# Fitting a nanobody to a stress-response A/B barrel protein

The site on this stress-response A/B barrel domain-containing protein from Nyssaceae poses a problem of mixed chemistry. Its strands and helices present leucine, isoleucine and phenylalanine side chains alongside charged and polar groups. A binder has to cover the greasy surface without burying a charge or leaving a hydrogen-bonding group unpartnered.

Target sequence: MGKFRSITLIKLKEGDREEECVRMLEEQAKAKGLVIKSIEIEIGEDKITPEPLRHGFTHILMITFHTKEDFVAYRCDPKNAKFPSALSKSIEDLLIFNYEAVEL

Starting nanobody: EVQLVESGGGLVQPGGSLRLSCAASGYSVSDLIMGWYRQAPGKGREFVAAISLGGSTNYADSVKGRFTISRDNSKNTVYLQMNSLRAEDTAVYYCAAYEWTLVYVTYWGQGTQVTVSS

This is the structural model for those sequences.
């Protein structure tokens, strides 16, 4: 049974709130990881790839769900819909990609 | 929580123009990724246009150059300006909103009919 993964690439707006946005995102992800035992959350910053090759995206959030059913349950739970509006004001764009892993 | 109400549909001749509106309540449109979809009779719902949190826009190839999505935060409304309308643009148009929640949640409006006919 393959794990189910959700990847979000984040393009942050340039400005003096960049560090605060990352901190808020990390706090939200940590809080969810402590409450929802069926997920694992990773956050990273791409400090290596030239901007044209990463298309201006700066950060990645990767969530691993034990099963696809856990992803669906997470997505459909209205308690998971709340996010601080200050976060969205610091985000220029998102790219979201969800998949069931195929082990080779 | 998020409610979306479309308006501005109607009957128009080929080559004509219409502007669709999507009024949101329960959330600020500046905090949502917003888009338009359409569904012609007997077909699936297809992507038309989207506007990102930062204002970047994306369009289906079939509408590029003719349709423009925009957002007015003061009216909490998203628009679809449709110019050079063709018969194949006839469909029910739906507003969609995406709230990011580490993954996403989708909200849909009820739709507005656009008919392009001579």
């Amino acid at each position: 049974m393959g794990k189910f993964r959700s990847i979000t690439l984040i393009k942050l707006k340039e400005g003096d709130r960049e560090e605060e946005c990352v901190r808020m995102l990390e706090e939200q992800a940590k809080a969810k990881g402590l409450v929802i035992k069926s997920i694992e959350i990773e956050i990273g910053e791409d400090k290596i790839t030239p901007e044209p090759l990463r298309h201006g995206f700066t950060h990645i959030l990767m969530i691993t769900f034990h099963t696809k059913e856990d992803f669906v349950a997470y997505r459909c739970d209205p308690k998971n819909a709340k996010f601080p509006s200050a976060l969205s004001k610091s985000i220029e764009d998102l790219l979201i990609f969800n998949y069931e892993a195929v082990e080779l | 929580e998020v409610q979306l109400v479309e308006s501005g549909g109607g009957l128009v001749q080929p080559g004509g123009s219409l502007r669709l509106s999507c009024a949101a309540s329960g959330y600020s449109v500046s905090d949502l990724i917003m888009g338009w979809y359409r569904q012609a009779p007997g077909k699936g719902r297809e992507f038309v246009a989207a506007i990102s949190l930062g204002g970047s826009t994306n369009y289906a190839d079939s509408v590029k150059g003719r349709f423009t999505i925009s957002r007015d935060n003061s009216k909490n409304t998203v628009y679809l300006q449709m110019n050079s309308l063709r018969a194949e643009d006839t469909a029910v148009y739906y507003c969609a909103a995406y709230e990011w929640t580490l993954v996403y949640v989708t909200y849909w409006g009820q739709g507005t009919q656009v008919t392009v006919s001579s």

All structures here are computed models of the complex, and all binding outcomes are predictions drawn from them. Numbering runs sequentially along each chain and follows no antibody scheme.

At the start, the binder's CDR3 loop makes most of the contact: Trp100 lies against target Thr8, Ile10, Leu25, Leu61, Phe83, Ile91 and Leu94, and Val103 against target Phe65, Phe71, Tyr74 and Arg75. CDR1 meets target Ser88, and CDR2 hydrogen-bonds to the backbone of target Glu92. Each variant below edits the binder and is compared with the best design so far.

## Tyrosine in place of Asp31, leucine in place of Glu99

This variant comes out far ahead in the prediction, and both edits carry forward. In CDR1, Asp31 touches target Ser85 and hydrogen-bonds to Ser88. Tyrosine instead lies against Ser88 and Lys89, while the binder's Tyr27 picks up a bond to Ser88. In CDR3, Glu99 rests on target Ala81, whereas leucine only grazes Ala81 and Phe83. The added ring and the removal of two negative charges are both plausible causes.

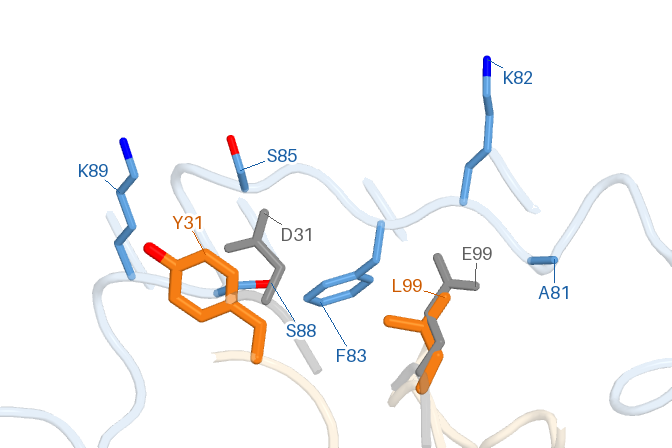
Tyrosine in place of Asp31 and leucine in place of Glu99 near target Ala81, Phe83, Ser88 and Lys89, with old side chains gray, new ones orange and target residues blue. These views use one predicted model apiece and draw its polar contacts as dashes; the text follows the consensus of the predictions, so the two can differ.

## Threonine in place of Tyr31, tryptophan in place of Thr101

The pair falls far behind in the prediction, with no reliable placement on the target. Threonine removes the ring that covers target Ser88 and Lys89. In CDR3, Thr101 fits against target Asn80 and Ala81 and bonds through its backbone to Tyr74, in a space that may be too tight for tryptophan.

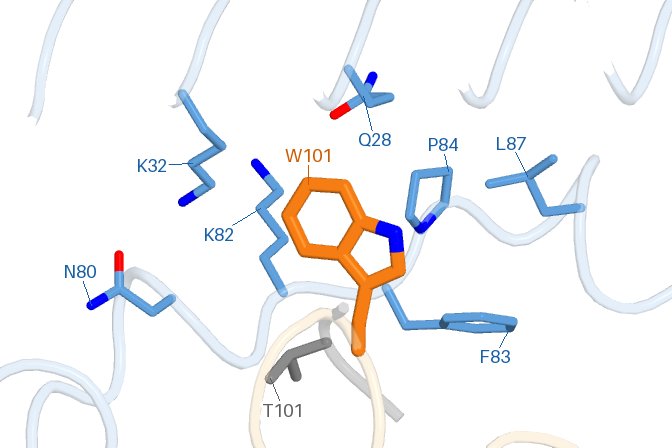
Tryptophan in place of Thr101, with target Lys32, Asn80, Lys82 and Phe83.

## Phenylalanine in place of Ser52, glutamate in place of Leu99

The prediction puts this variant far behind and cannot settle on how it docks. Ser52 in CDR2 and Leu99 only brush the target, at Asp93 and at Ala81 and Phe83 respectively, so little direct contact is at stake. Crowding by the ring or the return of a negative charge could be responsible.

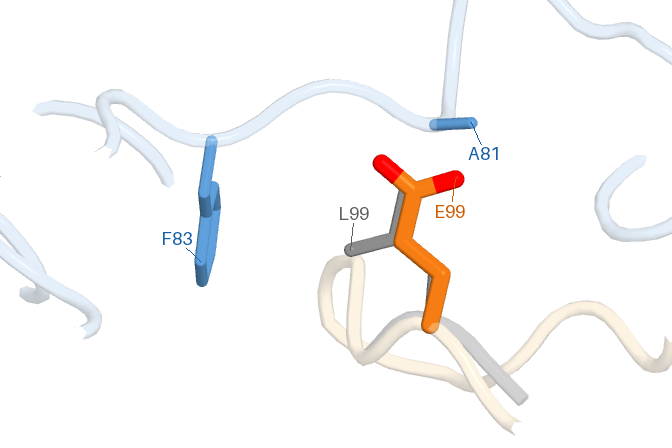
Glutamate in place of Leu99, beside target Ala81 and Phe83.

## Serine in place of Val105, lysine in place of Tyr107

These CDR3 edits come out behind in the prediction. Val105 sits on target Ala81, while serine just skims Arg75. Tyr107 has a faint contact with Ala81, and lysine finds no lasting partner. Both edits take nonpolar cover away from the target's Ala81, which may explain the loss.

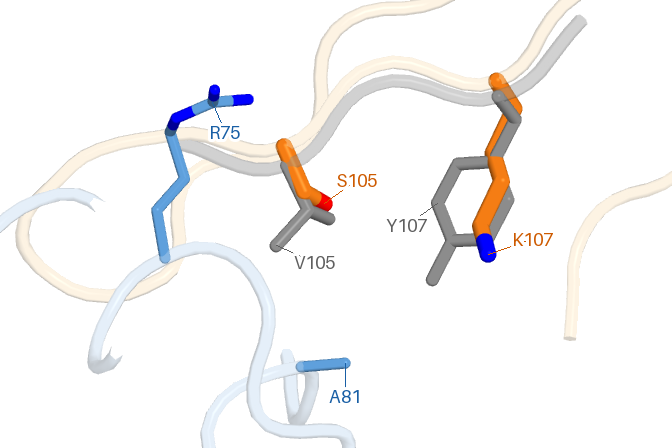
Serine in place of Val105 and lysine in place of Tyr107, near target Arg75 and Ala81.

## Serine in place of Gly54, phenylalanine in place of Val105

Here the variant comes out ahead in the prediction and becomes the best design so far. In CDR2, serine keeps glycine's backbone hydrogen bond to target Glu92, adds contact with Glu92 and Asp93, and hydrogen-bonds to Asp93. Phenylalanine extends valine's contact with target Ala81 to Arg75 and Asn80. The binder's Thr101 also gains a bond to the target's Asn80 backbone, and Tyr104 a backbone bond to Arg75. A hydroxyl suits an acidic neighbor and a ring can lie along arginine, so either edit may contribute.

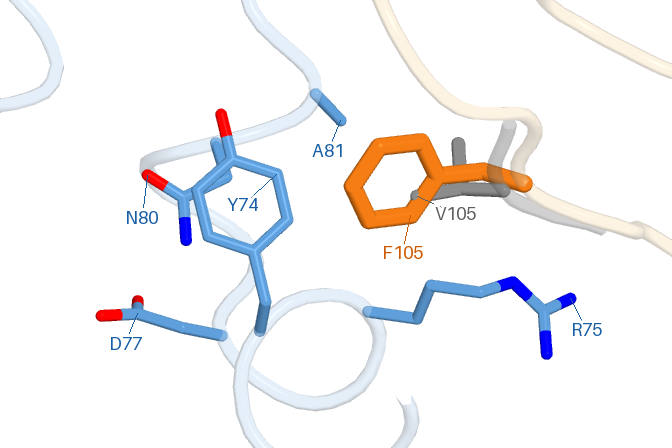
Phenylalanine in place of Val105, with target Tyr74, Arg75, Asn80 and Ala81.

## Glycine in place of Ser54, lysine in place of Leu102

No dependable complex emerges, and the variant ends far behind in the prediction. Leu102 in CDR3 nestles among target Gln28, Ala29, Leu34, Leu61 and Phe83, mostly nonpolar surroundings for a lysine's charge. Glycine gives up the hydroxyl that bonds to target Asp93, but earlier designs dock with Gly54, making lysine the likelier culprit.

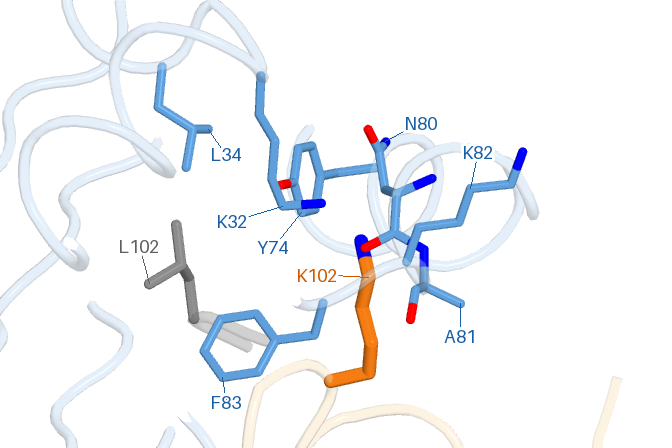
Lysine in place of Leu102, laid onto the earlier design's pose, near target Lys32, Leu34 and Phe83.

## Histidine in place of Tyr27, methionine in place of Leu102

This variant comes out about level in the prediction, and neither edit is kept. Histidine loses the light touch of CDR1's Tyr27 on target Phe83 and Ser88. Methionine retains leucine's contacts with target Gln28, Ala29, Leu61 and Phe83, exchanging Leu34 for Lys32. A flexible nonpolar chain seems an acceptable substitute here.

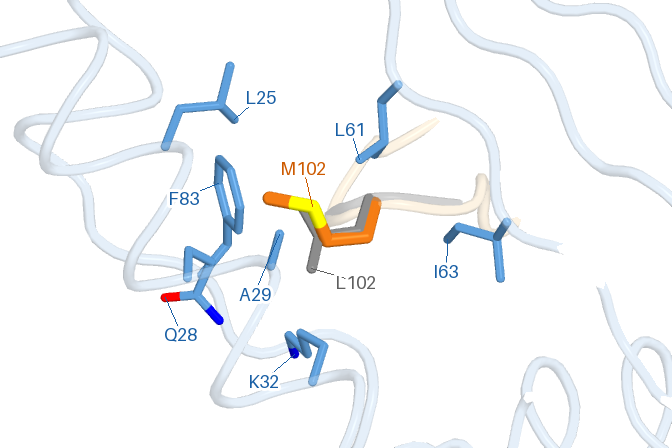
Methionine in place of Leu102, among target Gln28, Ala29, Lys32, Leu61 and Phe83.

## Tryptophan in place of Tyr104, leucine in place of Phe105

In the prediction, these CDR3 edits land behind the best design so far. Tryptophan keeps tyrosine's contacts with target Arg75 and Ile96 and adds Phe71 and Asn98. Leucine holds target Arg75 and Ala81 but loses Asn80. Elsewhere, the binder's Leu53 leaves target Asp93 and Trp100 leaves Ile96, so the larger ring's reach may come at the expense of the overall fit.

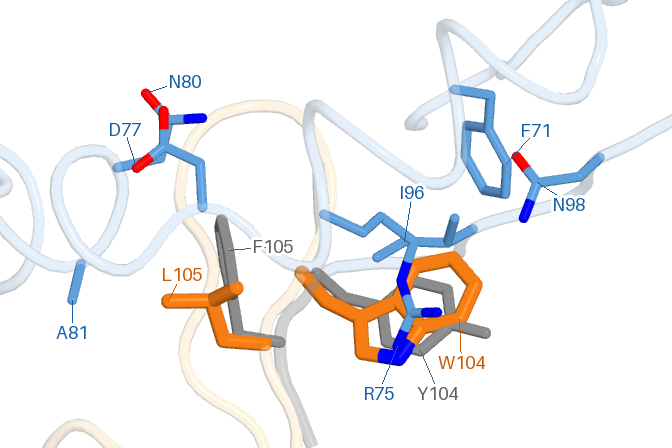
Tryptophan in place of Tyr104 and leucine in place of Phe105, with target Phe71, Arg75, Asn80 and Ile96.

## Valine in place of Tyr31, proline in place of Leu53

The variant drops far behind in the prediction. Valine still reaches target Ser88 and Lys89. In CDR2, however, proline loses leucine's hold on target Asp93 and Leu94, and the binder's Ser54 no longer bonds to Asp93. Proline's constrained backbone may shift the loop along the target's strand.

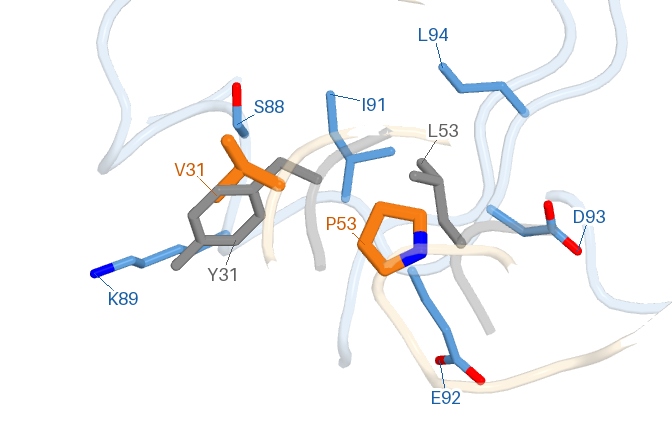
Valine in place of Tyr31 and proline in place of Leu53, near target Ser88, Lys89, Asp93 and Leu94.

## Isoleucine in place of Tyr104, isoleucine in place of Tyr107

Together these come out far behind in the prediction. Ile104 keeps the backbone bond to target Arg75 and the contact with Ile96, but stops packing along Arg75. Ile107 loses a slight touch on target Ala81, and the binder's Leu102 slips off target Leu34. A branched chain is probably a poorer partner for arginine than a flat ring.

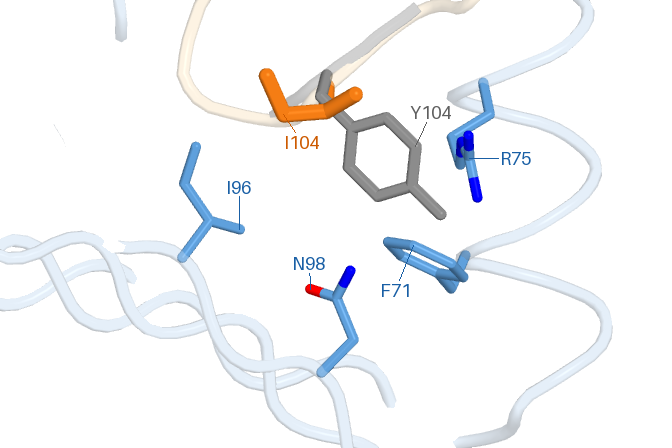
Isoleucine in place of Tyr104, with target Phe71, Arg75 and Ile96.

## Valine in place of Leu53, isoleucine in place of Leu102

Modest as the chemical changes are, the prediction leaves this variant far behind. The shorter valine touches target Glu92 instead of Asp93 and Leu94. Isoleucine meets the same target residues as Leu102, though the binder's Tyr104 loses its backbone bond to target Arg75. Branching close to the backbone may disturb either loop, but the contacts only partly explain so large a drop.

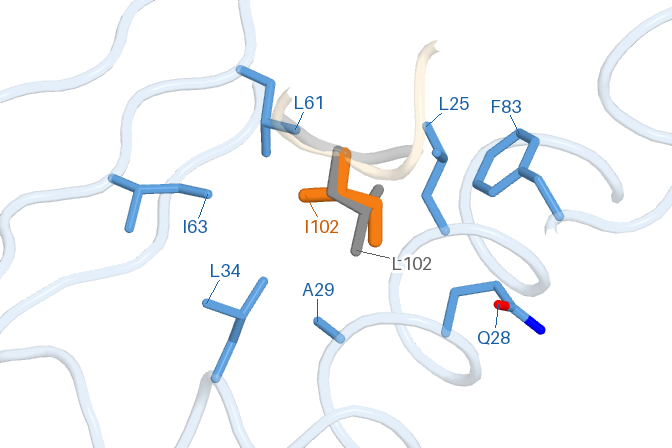
Isoleucine in place of Leu102, among target Gln28, Ala29, Leu34, Leu61 and Phe83.

## Glycine in place of Ser52, phenylalanine in place of Leu102

This combination finishes behind in the prediction. Glycine loses serine's slight contact with target Asp93, and the binder's Ser54 loses its bond there too. Phenylalanine reaches target Leu25 and Ile63 but gives up Leu34 and Phe83. The ring appears to sit differently from leucine, although a looser CDR2 could equally account for the result.

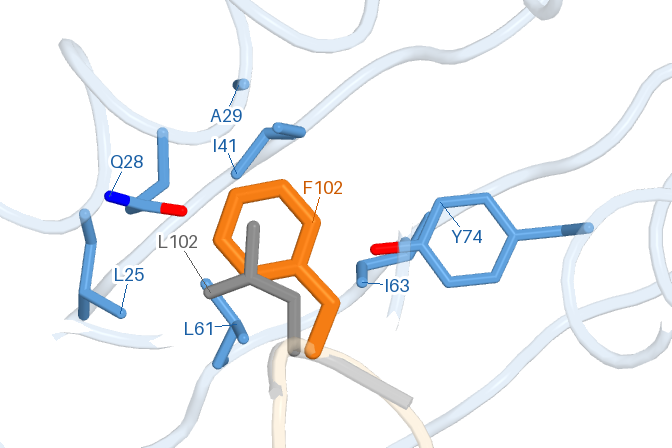
Phenylalanine in place of Leu102, with target Leu25, Gln28, Ala29, Leu61 and Ile63.

## Lysine in place of Leu99, serine in place of Thr101

The prediction places this variant ahead, and both edits join the best design so far. Where leucine rests on target Ala81, lysine hydrogen-bonds to its backbone. Serine keeps threonine's bond to the target's Asn80 backbone and its contacts with Ala81 and Phe83, and adds a bond to the Lys82 backbone. The binder's Leu102 loses target Phe83. Backbone carbonyls are good partners for amine and hydroxyl donors, which may be why the pair helps.

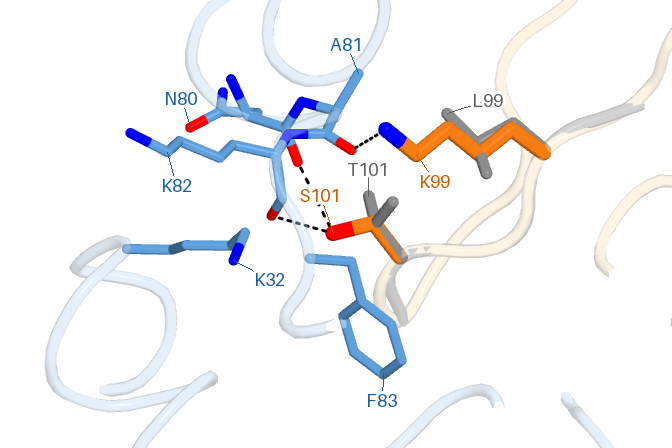
Lysine in place of Leu99 and serine in place of Thr101, beside target Asn80, Ala81, Lys82 and Phe83.

## Leucine in place of Tyr31, aspartate in place of Tyr104

The result is far behind in the prediction, without a trustworthy binding position. The edits remove one ring from target Ser88 and Lys89 and another from Arg75 and Ile96. Aspartate might seem a natural match for the arginine, but it is short and would bring a charge near nonpolar Ile96.

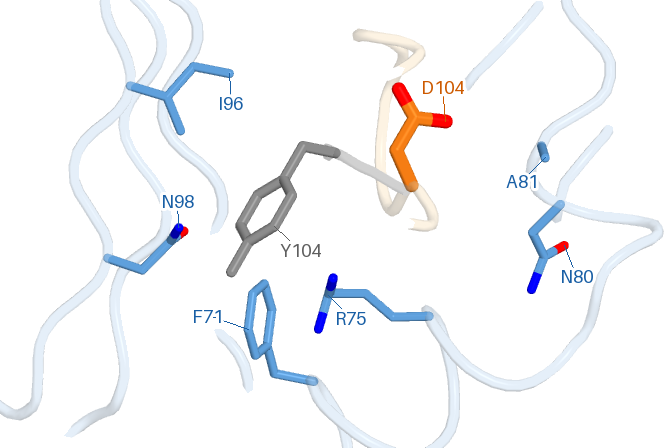
Aspartate in place of Tyr104, laid onto the earlier design's pose, near target Phe71, Arg75 and Ile96.

## Tyrosine in place of Leu53, isoleucine in place of Ser101

This pair comes out far behind in the prediction. Tyrosine adds target Ile91 and Glu92 to leucine's contacts, but the binder's Ser54 loses its backbone bond to Glu92. Isoleucine, lacking a hydroxyl, forfeits the bonds to the target's Asn80 and Lys82 backbone, though its own backbone bonds to Tyr74. The binder's Trp100 also leaves target Phe83. Added bulk seems to displace useful interactions.

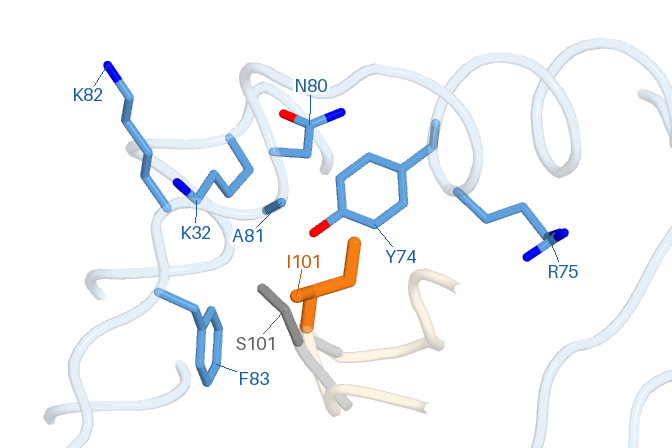
Isoleucine in place of Ser101, with target Tyr74, Asn80, Lys82 and Phe83.

## Valine in place of Tyr31, glycine in place of Tyr104

In the prediction the variant trails far behind. Valine maintains contact with target Ser88 and Lys89. Glycine keeps the backbone bond to target Arg75 but has no side chain to cover Arg75 or Ile96. The binder's Tyr98 now touches target Ile96, while Ser54 loses its backbone bond to Glu92 and its packing on Glu92 and Asp93, suggesting a shift across the interface.

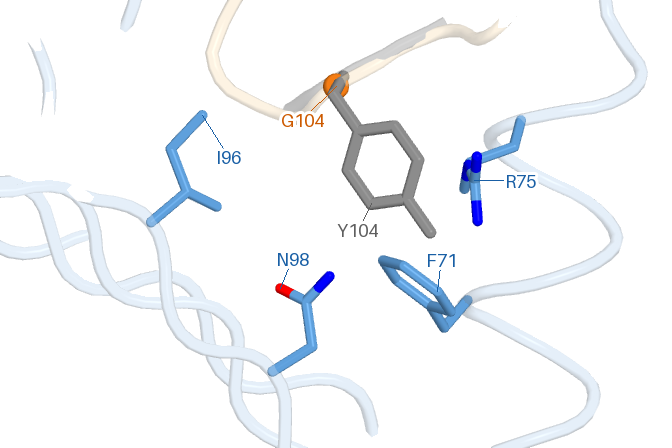
Glycine in place of Tyr104, near target Phe71, Arg75 and Ile96.

## Methionine in place of Tyr31, asparagine in place of Ser101

These edits put the variant far behind in the prediction. Methionine still meets target Ser88 and Lys89. Asparagine preserves serine's bonds to the target's Asn80 and Lys82 backbone and adds one to Gln28. The only contact lost is between the binder's Val103 and target Arg75, which leaves the size of the drop largely unexplained.

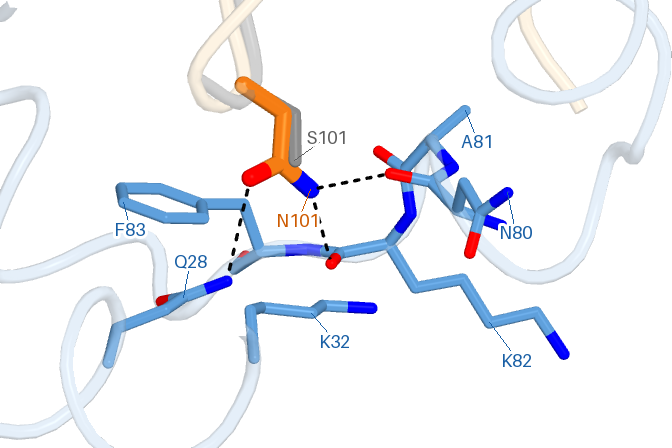
Asparagine in place of Ser101, with target Gln28, Asn80, Lys82 and Phe83.

## Leucine in place of Lys99, leucine in place of Phe105

The two leucines come out far behind in the prediction. Leu99 touches target Ala81 but cannot supply lysine's hydrogen bond. Leu105 keeps target Arg75, Asn80 and Ala81 but loses Tyr74. The binder's Ser54 also loses its backbone bond to target Glu92, and Trp100 leaves Ile96. Small gains elsewhere in CDR3 apparently do not compensate.

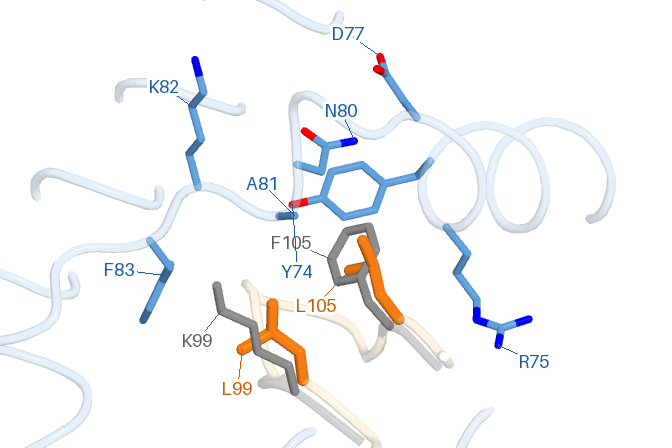
Leucine in place of both Lys99 and Phe105, near target Tyr74, Arg75, Asn80 and Ala81.

## What this target wants from a binder

The best design overall carries Tyr31, Ser54, Lys99, Ser101 and Phe105. It comes out far ahead of the start in the prediction, with a confidently modeled interface.

Final nanobody: EVQLVESGGGLVQPGGSLRLSCAASGYSVSYLIMGWYRQAPGKGREFVAAISLSGSTNYADSVKGRFTISRDNSKNTVYLQMNSLRAEDTAVYYCAAYKWSLVYFTYWGQGTQVTVSS

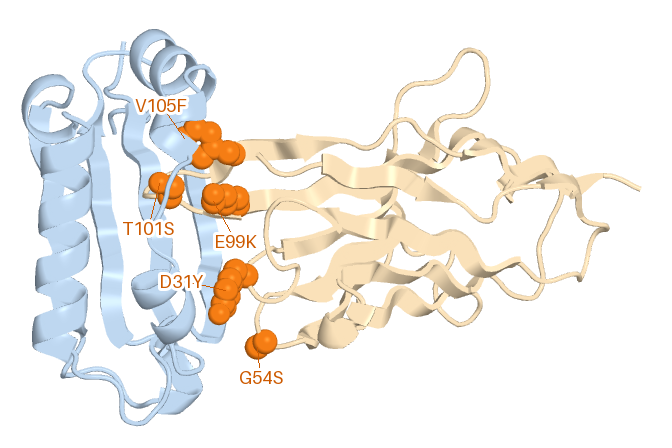
The whole final complex, with the target pale blue, the binder pale orange and side chains that differ from the start as orange spheres.

The predictions favor a nonpolar CDR3 core with well-placed hydrogen-bond donors around it. Because edits come in pairs, the preferences at single positions are inferences. Trp100 and Val103, both unedited, cover the target's hydrophobic surface. Position 102 suits leucine or methionine near target Leu61, while Tyr104 and Phe105 supply rings against target Arg75.

Along the target's backbone from Asn80 to Lys82, the models favor lysine at binder position 99 and a small hydroxyl at 101. In CDR2, they favor Leu53 against target Asp93 and Leu94, with Ser54 bonding to Glu92 and Asp93. In CDR1, Tyr31 covers target Ser88 and Lys89, and every variant replacing it falls far behind, though always with a second edit.

The predictions argue against charge at binder positions 102 and 104, glutamate at 99, larger side chains at 101, reshaping Leu53, and removing the rings at 104 and 105. Extra contact at one position is no assurance of predicted gain, especially when CDR2 loses its hydrogen bonds to the target's strand.